# Reading an antibody interface on an MFS transporter

The binder covers a surface where the target's N-terminal stretch runs beside β-strands, flanked by loops and short helices. The target is an actinomycete MFS transporter, possibly just one domain of it, and the binder is an antibody Fv.

Target sequence: MHWPAPVMVLDPSASTGPVLVTVEYRVPADHADAFTDAMEAVGRSRLRTGALRWDLFRDGSQPDTYLEVFAVAPWEEHERQHSGRLTGYDRSAEEKARSLLDPGHPFKVSHYLPARRNSG

Starting binder: VH: EVQLVESGGGVVQPGGSLRLSCVASGFTVSKHHMNWVRQAPGKGLEWVAFVSQGGGKKYYAESVRGRFTISRDDSKNTVFLQMDSLRPEDTAIYYCAKEQYLLYPATLYALIYHWGQGTLVTVSS VL: QSALTQPASVSGSPGQSITISCTGTTSDVGGFDYVSWYQQHPGKAPKAIIFDVSQRLSGISNRFSGSKFGNTASLTISGLQAEDEADYYCAAALDDYTWLFGGGTKVTVL

The two are predicted to dock like this:
């Protein structure tokens, strides 16, 4: 079971910048290499479907904890050669990575907006 | 609230032309991808055309390619569908539609969420 | 521009459960992983009810549920009520920013 973040409705009329997404994963040590490999496909999926950048980090203090970080701006017309919408490959990549998590620790998603608000 | 109001429908002969307009309020058209979707009487929904937020990408259903042109006038918050070489099978209610972006939880979705009331185009033989 | 395949009609009695199928080809598998569902009452524009196969939009009764297996997505309406009588469409967003709709299913409440 996972703890999904609430649905965030993206409104380009109100924002001056992208939304930063973080996903915290707990991964058993014997799944670490497989998880990292699976997350490379997840990262490619994020970038193709609207992310501006993507990174995966390991917590320096908690060796079984990983942080995925990416920013999305779906309202912008992009010059990317491979931009598009989600496919079954994207779903398969996410499911593979999630199958490797510690089942007792659901992944945790956070959404961050640009710190500065629009001027009034 | 988001509103889309289509106009320009009517009755035309085969081979004729019509220009549909979609005036938007409650959001800024220039920041969104926009679509036309049609529904023939008693039939299902058929996607017709797409124009990207910047206008640089336009896509058409194969059934209308070469005959229909989607365009936008962002200064008037309006989207158009120019329909040329009309055929009886183009008879339908034409809806203007806006995509909504959803982030859930880490996956980015597009959904056709806002629809106008439609404008009827009848191509009589 | 093939439509996704739906049954033309499905009927049920009040209180029963019904299921509407939406089937594509193997080449459409990607689109079916992100299926949305729309309800349309006569004379009205379509209304989105489910996205991402199974996620209900705000205000949609939990009597509506969605699932997918292979190339077939399904919408189930439990506890069927008179107001559920409408047309229902599945839809998939395709990689090239286009959309594919099913042919629609008329639900009749007996």
């Amino acid at each position: 079971m996972h703890w999904p973040a609430p649905v965030m409705v993206l409104d380009p009329s109100a924002s001056t910048g992208p939304v930063l997404v973080t996903v915290e994963y707990r991964v058993p040590a014997d799944h670490a290499d497989a998880f990292t490999d699976a997350m490379e496909a997840v990262g490619r999926s994020r970038l193709r479907t609207g992310a501006l950048r993507w990174d995966l980090f390991r917590d320096g203090s908690q060796p079984d904890t990983y942080l995925e970080v990416f920013a999305v701006a779906p309202w912008e017309e992009h010059e990317r050669q491979h931009s598009g919408r989600l496919t079954g490959y994207d779903r398969s990549a996410e499911e593979k990575a999630r199958s490797l998590l510690d089942p007792g620790h659901p992944f945790k998603v956070s959404h961050y907006l640009p710190a500065r608000r629009n001027s009034g | 609230e988001v509103q889309l109001v289509e106009s320009g429908g009517g009755v035309v002969q085969p081979g004729g032309s019509l220009r549909l307009s979609c005036v938007a309020s409650g959001f800024t058209v220039s920041k969104h991808h926009m679509n036309w979707v049609r529904q023939a009487p008693g039939k299902g929904l058929e996607w017709v055309a797409f124009v990207s937020q910047g206008g640089g990408k336009k896509y058409y259903a194969e059934s209308v390619r070469g005959r229909f042109t989607i365009s936008r006038d962002d200064s008037k918050n309006t989207v158009f569908l120019q329909m040329d070489s009309l055929r009886p099978e183009d008879t339908a209610i034409y809806y203007c539609a806006k995509e909504q972006y959803l982030l859930y939880p880490a996956t980015l979705y597009a959904l056709i969420y806002h629809w106008g009331q439609g404008t009827l185009v009848t191509v009589s033989s | 521009q093939s439509a996704l395949t739906q049954p033309a009609s499905v009927s049920g009695s009040p209180g029963q459960s019904i299921t509407i199928s939406c089937t594509g080809t193997t080449s459409d598998v990607g689109g079916f992983d992100y299926v949305s569902w729309y309800q349309q009452h006569p004379g009205k524009a379509p209304k989105a009810i489910i996205f991402d196969v199974s996620q209900r939009l705000s205000g949609i009764s939990n009597r509506f549920s969605g699932s997918k297996f292979g190339n077939t997505a399904s919408l189930t309406i439990s506890g069927l009520q008179a107001e559920d009588e409408a047309d229902y469409y599945c839809a998939a967003a395709l990689d090239d920013y286009t959309w594919l709709f099913g042919g629609g299913t008329k639900v009749t409440v007996l």

All structures and changes in binding here come from computation, not experiment. Numbering is sequential along each chain. Binder residues are marked VH or VL, and unmarked residues belong to the target. Each trial makes swaps in the template, the best design so far.

## CDR-H3 and the neighbouring VH loops

What does VH Leu102→Gly + Leu103→Tyr do in CDR-H3? The pair is predicted to be strongly deleterious. In the template, VH Leu102 rests on Val7 and Val9, while VH Leu103 pairs its backbone with Met8 and nestles among Leu10, Val21 and His111. The variant cannot be placed reliably. Lost hydrophobic contact or crowding by tyrosine could be responsible.

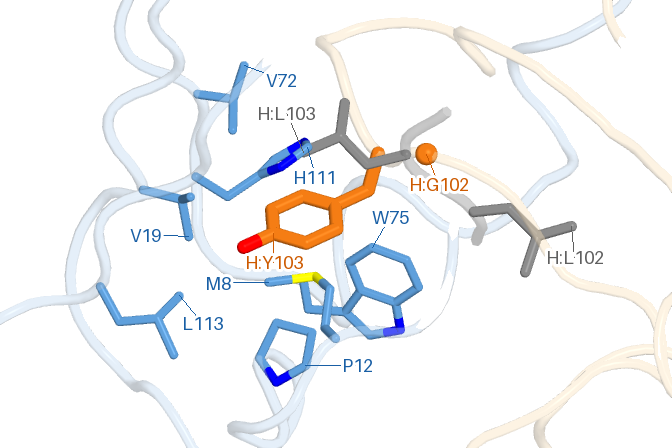
VH Leu102→Gly + Leu103→Tyr near Met8, Val19 and His111, with old side chains gray, new ones orange and target residues blue. The close-ups each come from a single predicted structure, whose polar contacts are dashed; the text goes by what most predictions agree on, which may be fewer bonds.

How does VH Gly54→Arg + Ala110→Tyr fare? Its predicted effect is deleterious. In CDR-H2, VH Arg54 reaches Glu77, where glycine had no lasting contact. VH Tyr110 leans on Arg80, whereas alanine only grazed Arg85. However, the salt bridge from VH Glu99 to Arg85 disappears, which may outweigh these gains.

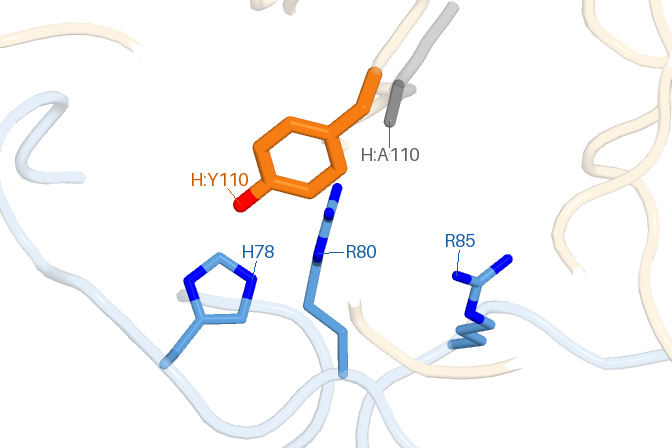
VH Ala110→Tyr with His78, Arg80 and Arg85.

What about VH Gln53→His + Pro105→Gly? This combination is predicted to be beneficial and becomes the template. VH His53 settles against His78, where glutamine merely skimmed the nearby loop. VH Gly105 gives up proline's contact with Val109 but keeps the backbone hydrogen bond to His111, and VH Tyr104 and Ala106 now meet Trp3. Glycine may let CDR-H3 reseat, though neither swap can be credited alone.

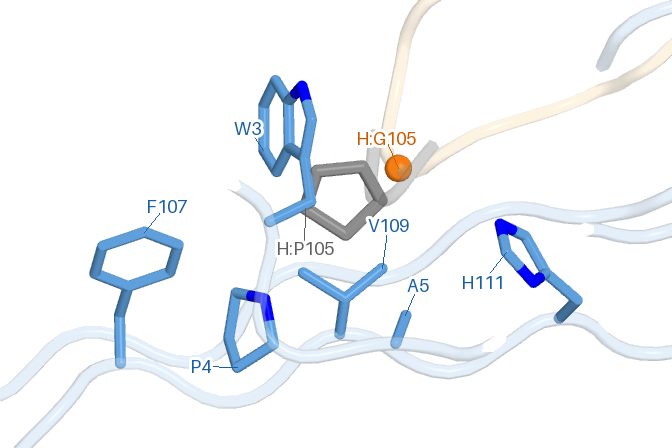
VH Pro105→Gly with Trp3, Val109 and His111.

What follows from VH Tyr101→Met + Tyr109→Arg? The prediction is deleterious. VH Met101 preserves backbone pairing with Leu10 and touches Pro74, but loses tyrosine's contact with Pro12 and hydrogen bond to His78. VH position 109 stays marginal, brushing Leu86 instead of Gln81. The changes at VH position 101 offer the likelier explanation.

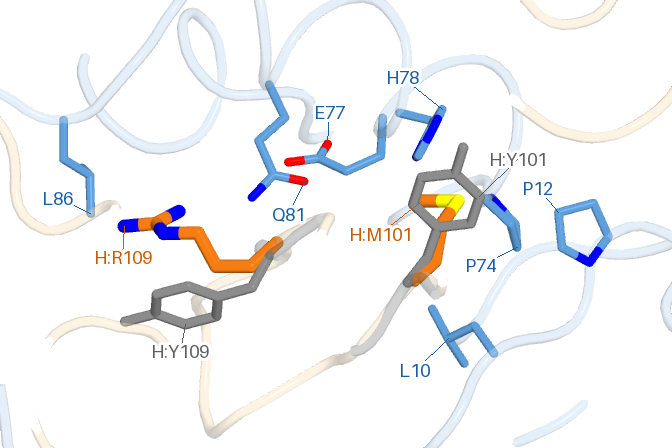
VH Tyr101→Met + Tyr109→Arg with Leu10, Pro12, His78 and Leu86.

And VH Tyr101→His on its own? It is predicted to be strongly deleterious. Histidine retains the hydrogen bonds to Leu10 and His78 while trading Pro12 for Trp75. Elsewhere, VH Thr28 lets go of Ser13 and VL Asp96 loses a bond to Arg85. Tyrosine's larger ring may fit better, but these modest changes do not explain so large a drop.

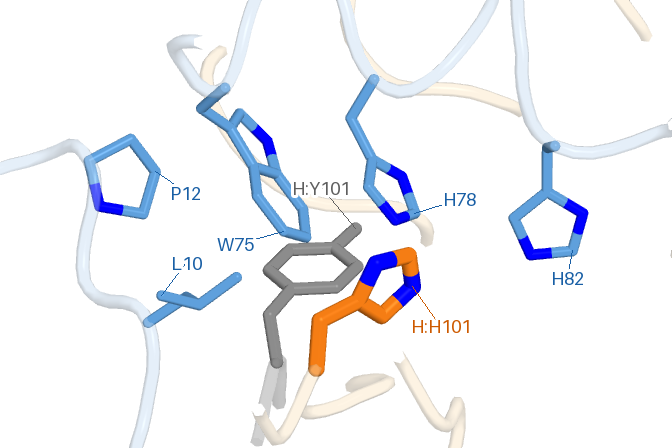
VH Tyr101→His with Leu10, Pro12, Trp75 and His78.

## The strand face and its rim

What happens with VH Gly105→Val + VL Tyr34→Gln? Together they are predicted to be deleterious. Valine touches Val109 and keeps the bond to His111. In CDR-L1, glutamine gives up tyrosine's contact with Arg85 and hardly reaches Arg80. The binder shifts, pulling VH Lys31 and His32 off Pro12. Either the added bulk or the missing ring could be the cause.

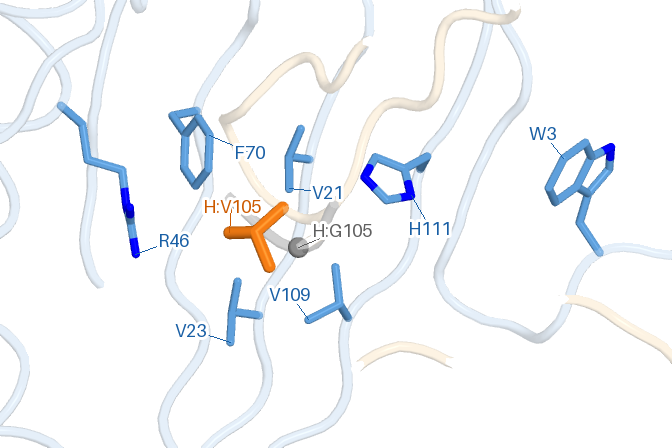
VH Gly105→Val with Trp3, Val109 and His111.

How does the interface respond to VH Ser30→Lys + Tyr109→Pro? A strongly deleterious effect is predicted. The CDR-H1 serine had no stable contact and the tyrosine only brushed Gln81, yet the variant yields no dependable binding position. Lost contacts explain little here. Proline, which restricts the backbone, may distort CDR-H3.

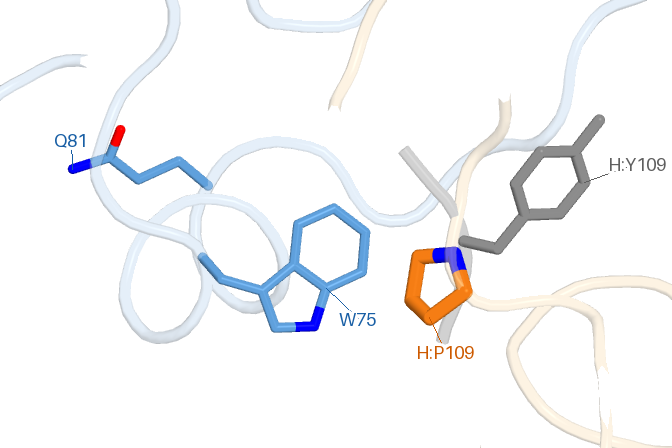
VH Tyr109→Pro with Trp75 and Gln81.

What does VH Gly105→His do alone? This swap is predicted to be deleterious. Histidine keeps the bond to His111 and adds contact with Val109, but VH Tyr104 loses its hydrogen bond to Trp3, and VH Ala106 leaves that residue. Proline, valine and histidine all touch Val109, and all occur in designs that trail the glycine template. Having no side chain here seems to help the loop approach Trp3.

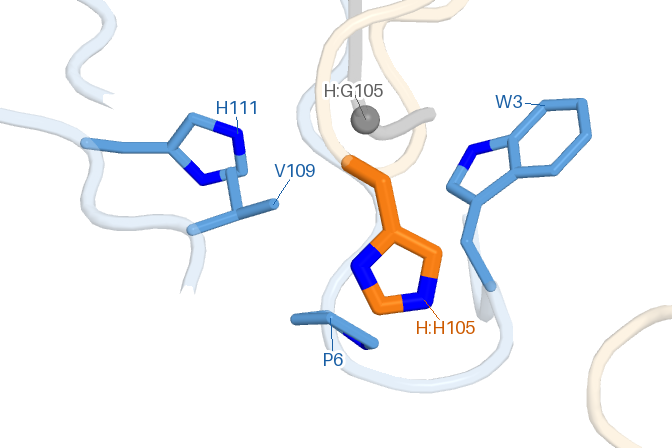
VH Gly105→His with Trp3, Val109 and His111.

Where does VH Ala106→Pro + Tyr109→Phe lead? The pair is predicted to be strongly deleterious, and its placement on the target is uncertain. VH Ala106 had fitted among Trp3, Arg46 and Phe70, while VH Tyr109 was peripheral. A rigid proline in that snug site is a plausible cause, though phenylalanine may contribute.

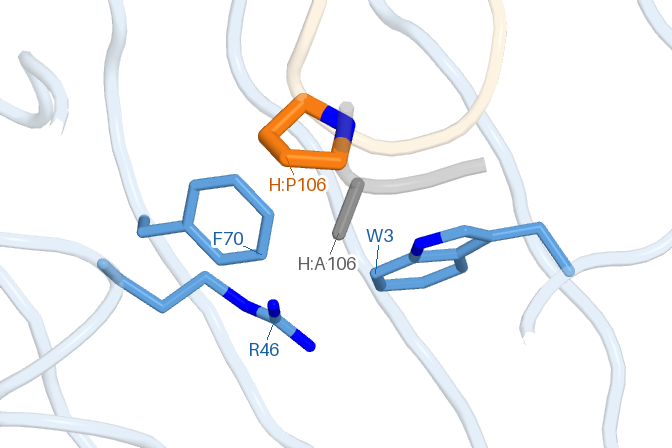
VH Ala106→Pro with Trp3, Arg46 and Phe70.

## The flanking loops

What comes of VL Leu94→Phe + Asp95→Glu in CDR-L3? The predicted result is deleterious. Both positions only graze Arg85, before and after, so the larger side chains gain nothing. Neighbouring VL Asp96 loses a backbone hydrogen bond to Arg85, and VH contacts with Pro12 and Ser13 drop away, suggesting an indirect disturbance.

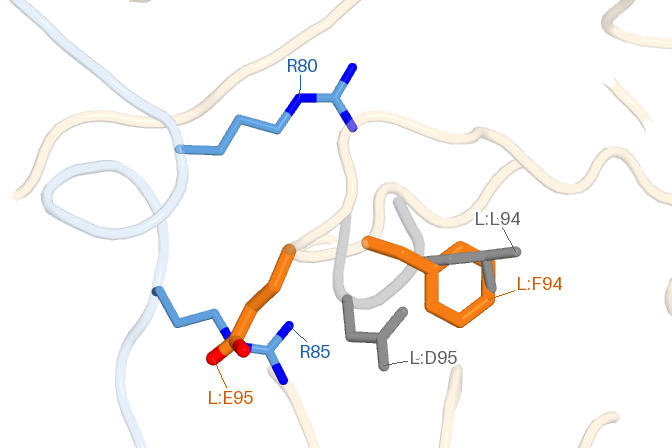
VL Leu94→Phe + Asp95→Glu with Arg80 and Arg85, the old binder overlaid on the new pose.

How about VH His53→Lys + VL Leu94→Ala? This pair is predicted to be neutral, and the template stays. Lysine trades histidine's contact with His78 for Trp75, lying against it and hydrogen-bonding to its backbone. Where leucine skimmed Arg85, alanine's backbone bonds to His82. VL Asp96 again loses a bond to Arg85, so gains and losses may cancel.

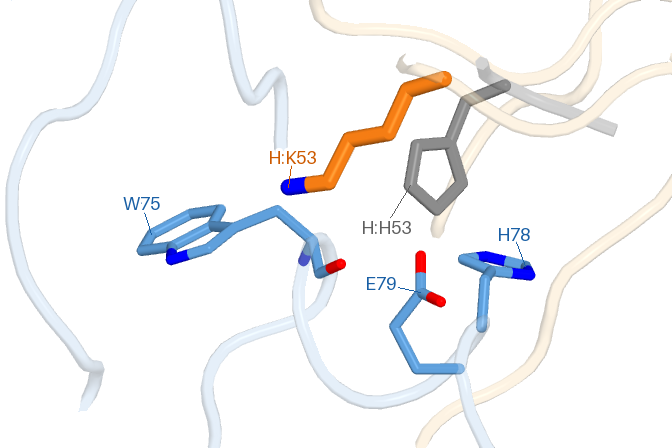
VH His53→Lys with Trp75, His78 and Glu79.

What does VH His32→Tyr bring to CDR-H1? It is predicted to be beneficial and joins the template. Histidine lay against Pro12 and Ser13. Tyrosine stays on Pro12 and adds a hydrogen bond to Asp11. Its longer reach and hydroxyl suit an acidic partner, apparently outweighing losses such as the bond from VH Thr28 to Ser13.

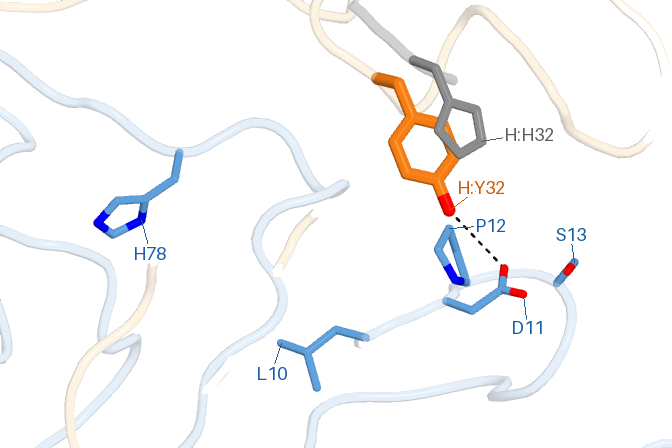
VH His32→Tyr with Asp11, Pro12 and Ser13.

## Around Trp3, Arg85 and Leu86

What is the effect of VH Thr107→His + VL Gly30→Glu? The prediction is beneficial, and both swaps enter the template. Threonine hydrogen-bonded to Trp3 and touched Leu86. Histidine lies against both and bonds to Glu94, making use of a ring that is flat yet polar. VL Glu30 lightly brushes Leu86, Thr87 and Gly88, where glycine had no steady partner. The binder also shifts, moving CDR-H1 from Pro12 toward Ser13, so the credit cannot be divided.

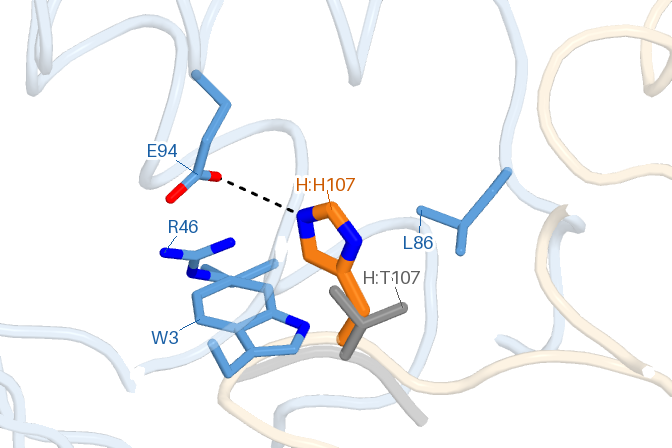
VH Thr107→His with Trp3, Leu86 and Glu94.

What does VH Tyr104→Asp + VL Asp96→Tyr change? These swaps are predicted to be deleterious. VL Tyr96 gains Arg48, His82 and Thr87, but gives up aspartate's contact with Gly84 and bond to the Arg85 backbone. VH Asp104 keeps only Val7 from a hydrophobic patch that included Trp3 and Val9, and the binder moves. A short, charged side chain probably suits that patch poorly.

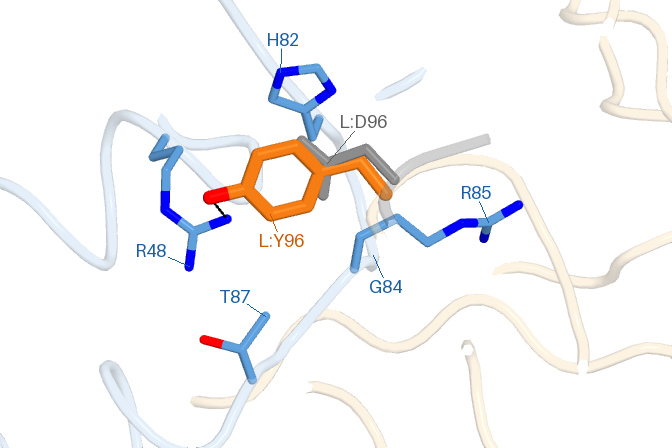
VL Asp96→Tyr with Arg48, His82, Arg85 and Thr87.

And VH Tyr109→Phe by itself? Its effect is predicted to be deleterious. In the present template, this once marginal tyrosine touches Leu86 and hydrogen-bonds to Trp3. Phenylalanine keeps the Leu86 contact but lacks the hydroxyl, so the missing bond is the likely cost.

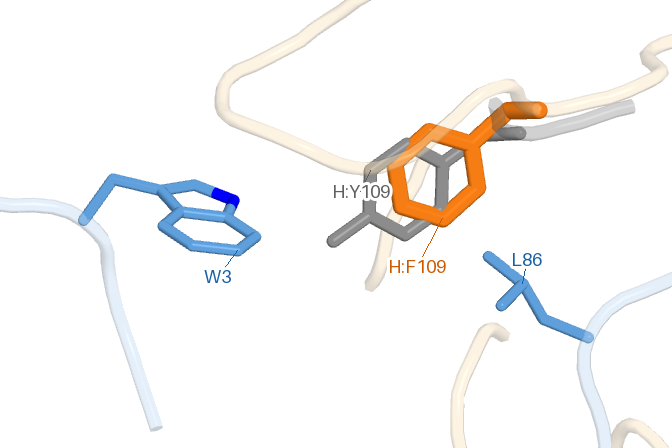
VH Tyr109→Phe with Trp3 and Leu86.

## What the surface asks of a binder

The best design carries VH His32→Tyr + Gln53→His + Pro105→Gly + Thr107→His + VL Gly30→Glu. Together, these are predicted to be strongly beneficial relative to the start, and the modelled interface is a confident one.

Final binder: VH: EVQLVESGGGVVQPGGSLRLSCVASGFTVSKYHMNWVRQAPGKGLEWVAFVSHGGGKKYYAESVRGRFTISRDDSKNTVFLQMDSLRPEDTAIYYCAKEQYLLYGAHLYALIYHWGQGTLVTVSS VL: QSALTQPASVSGSPGQSITISCTGTTSDVEGFDYVSWYQQHPGKAPKAIIFDVSQRLSGISNRFSGSKFGNTASLTISGLQAEDEADYYCAAALDDYTWLFGGGTKVTVL

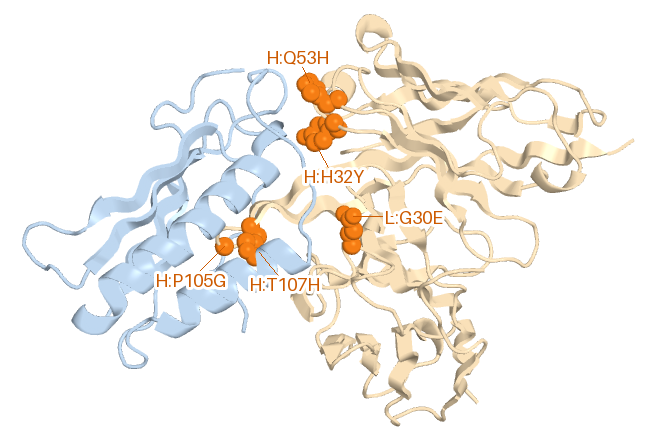
The final complex, with the target pale blue, the binder pale orange and changed side chains as orange spheres.

The predictions favor a CDR-H3 that covers the N-terminal stretch and adjoining strands with hydrophobic side chains: VH Leu102 on Val9, VH Leu103 among Leu10, Val19 and Val21, and VH Tyr104 over Trp3, Val7 and Val9. They prefer glycine at VH 105 beside His111, and retain small VH Ala106 against Trp3 and Phe70.

Polar rings are favored around this core: VH Tyr32 for Asp11, VH Tyr109 for Trp3, VH Tyr101 by Trp75, and probably VH His107 for Glu94. VH position 53 appears to accept histidine or lysine. At the rim, the best model keeps VL Tyr34 against Leu86 and Thr87, with acidic VH Glu99 and VL Asp33 pairing with Arg85 and Arg91.

The predictions argue against bulk at VH 105, histidine at VH 101 and removing the hydroxyl of VH Tyr109. Paired swaps warn, less certainly, against proline at VH 106 or 109 and against stripping hydrophobic side chains from VH 102–104. New contacts are not enough when they come at the expense of these anchors.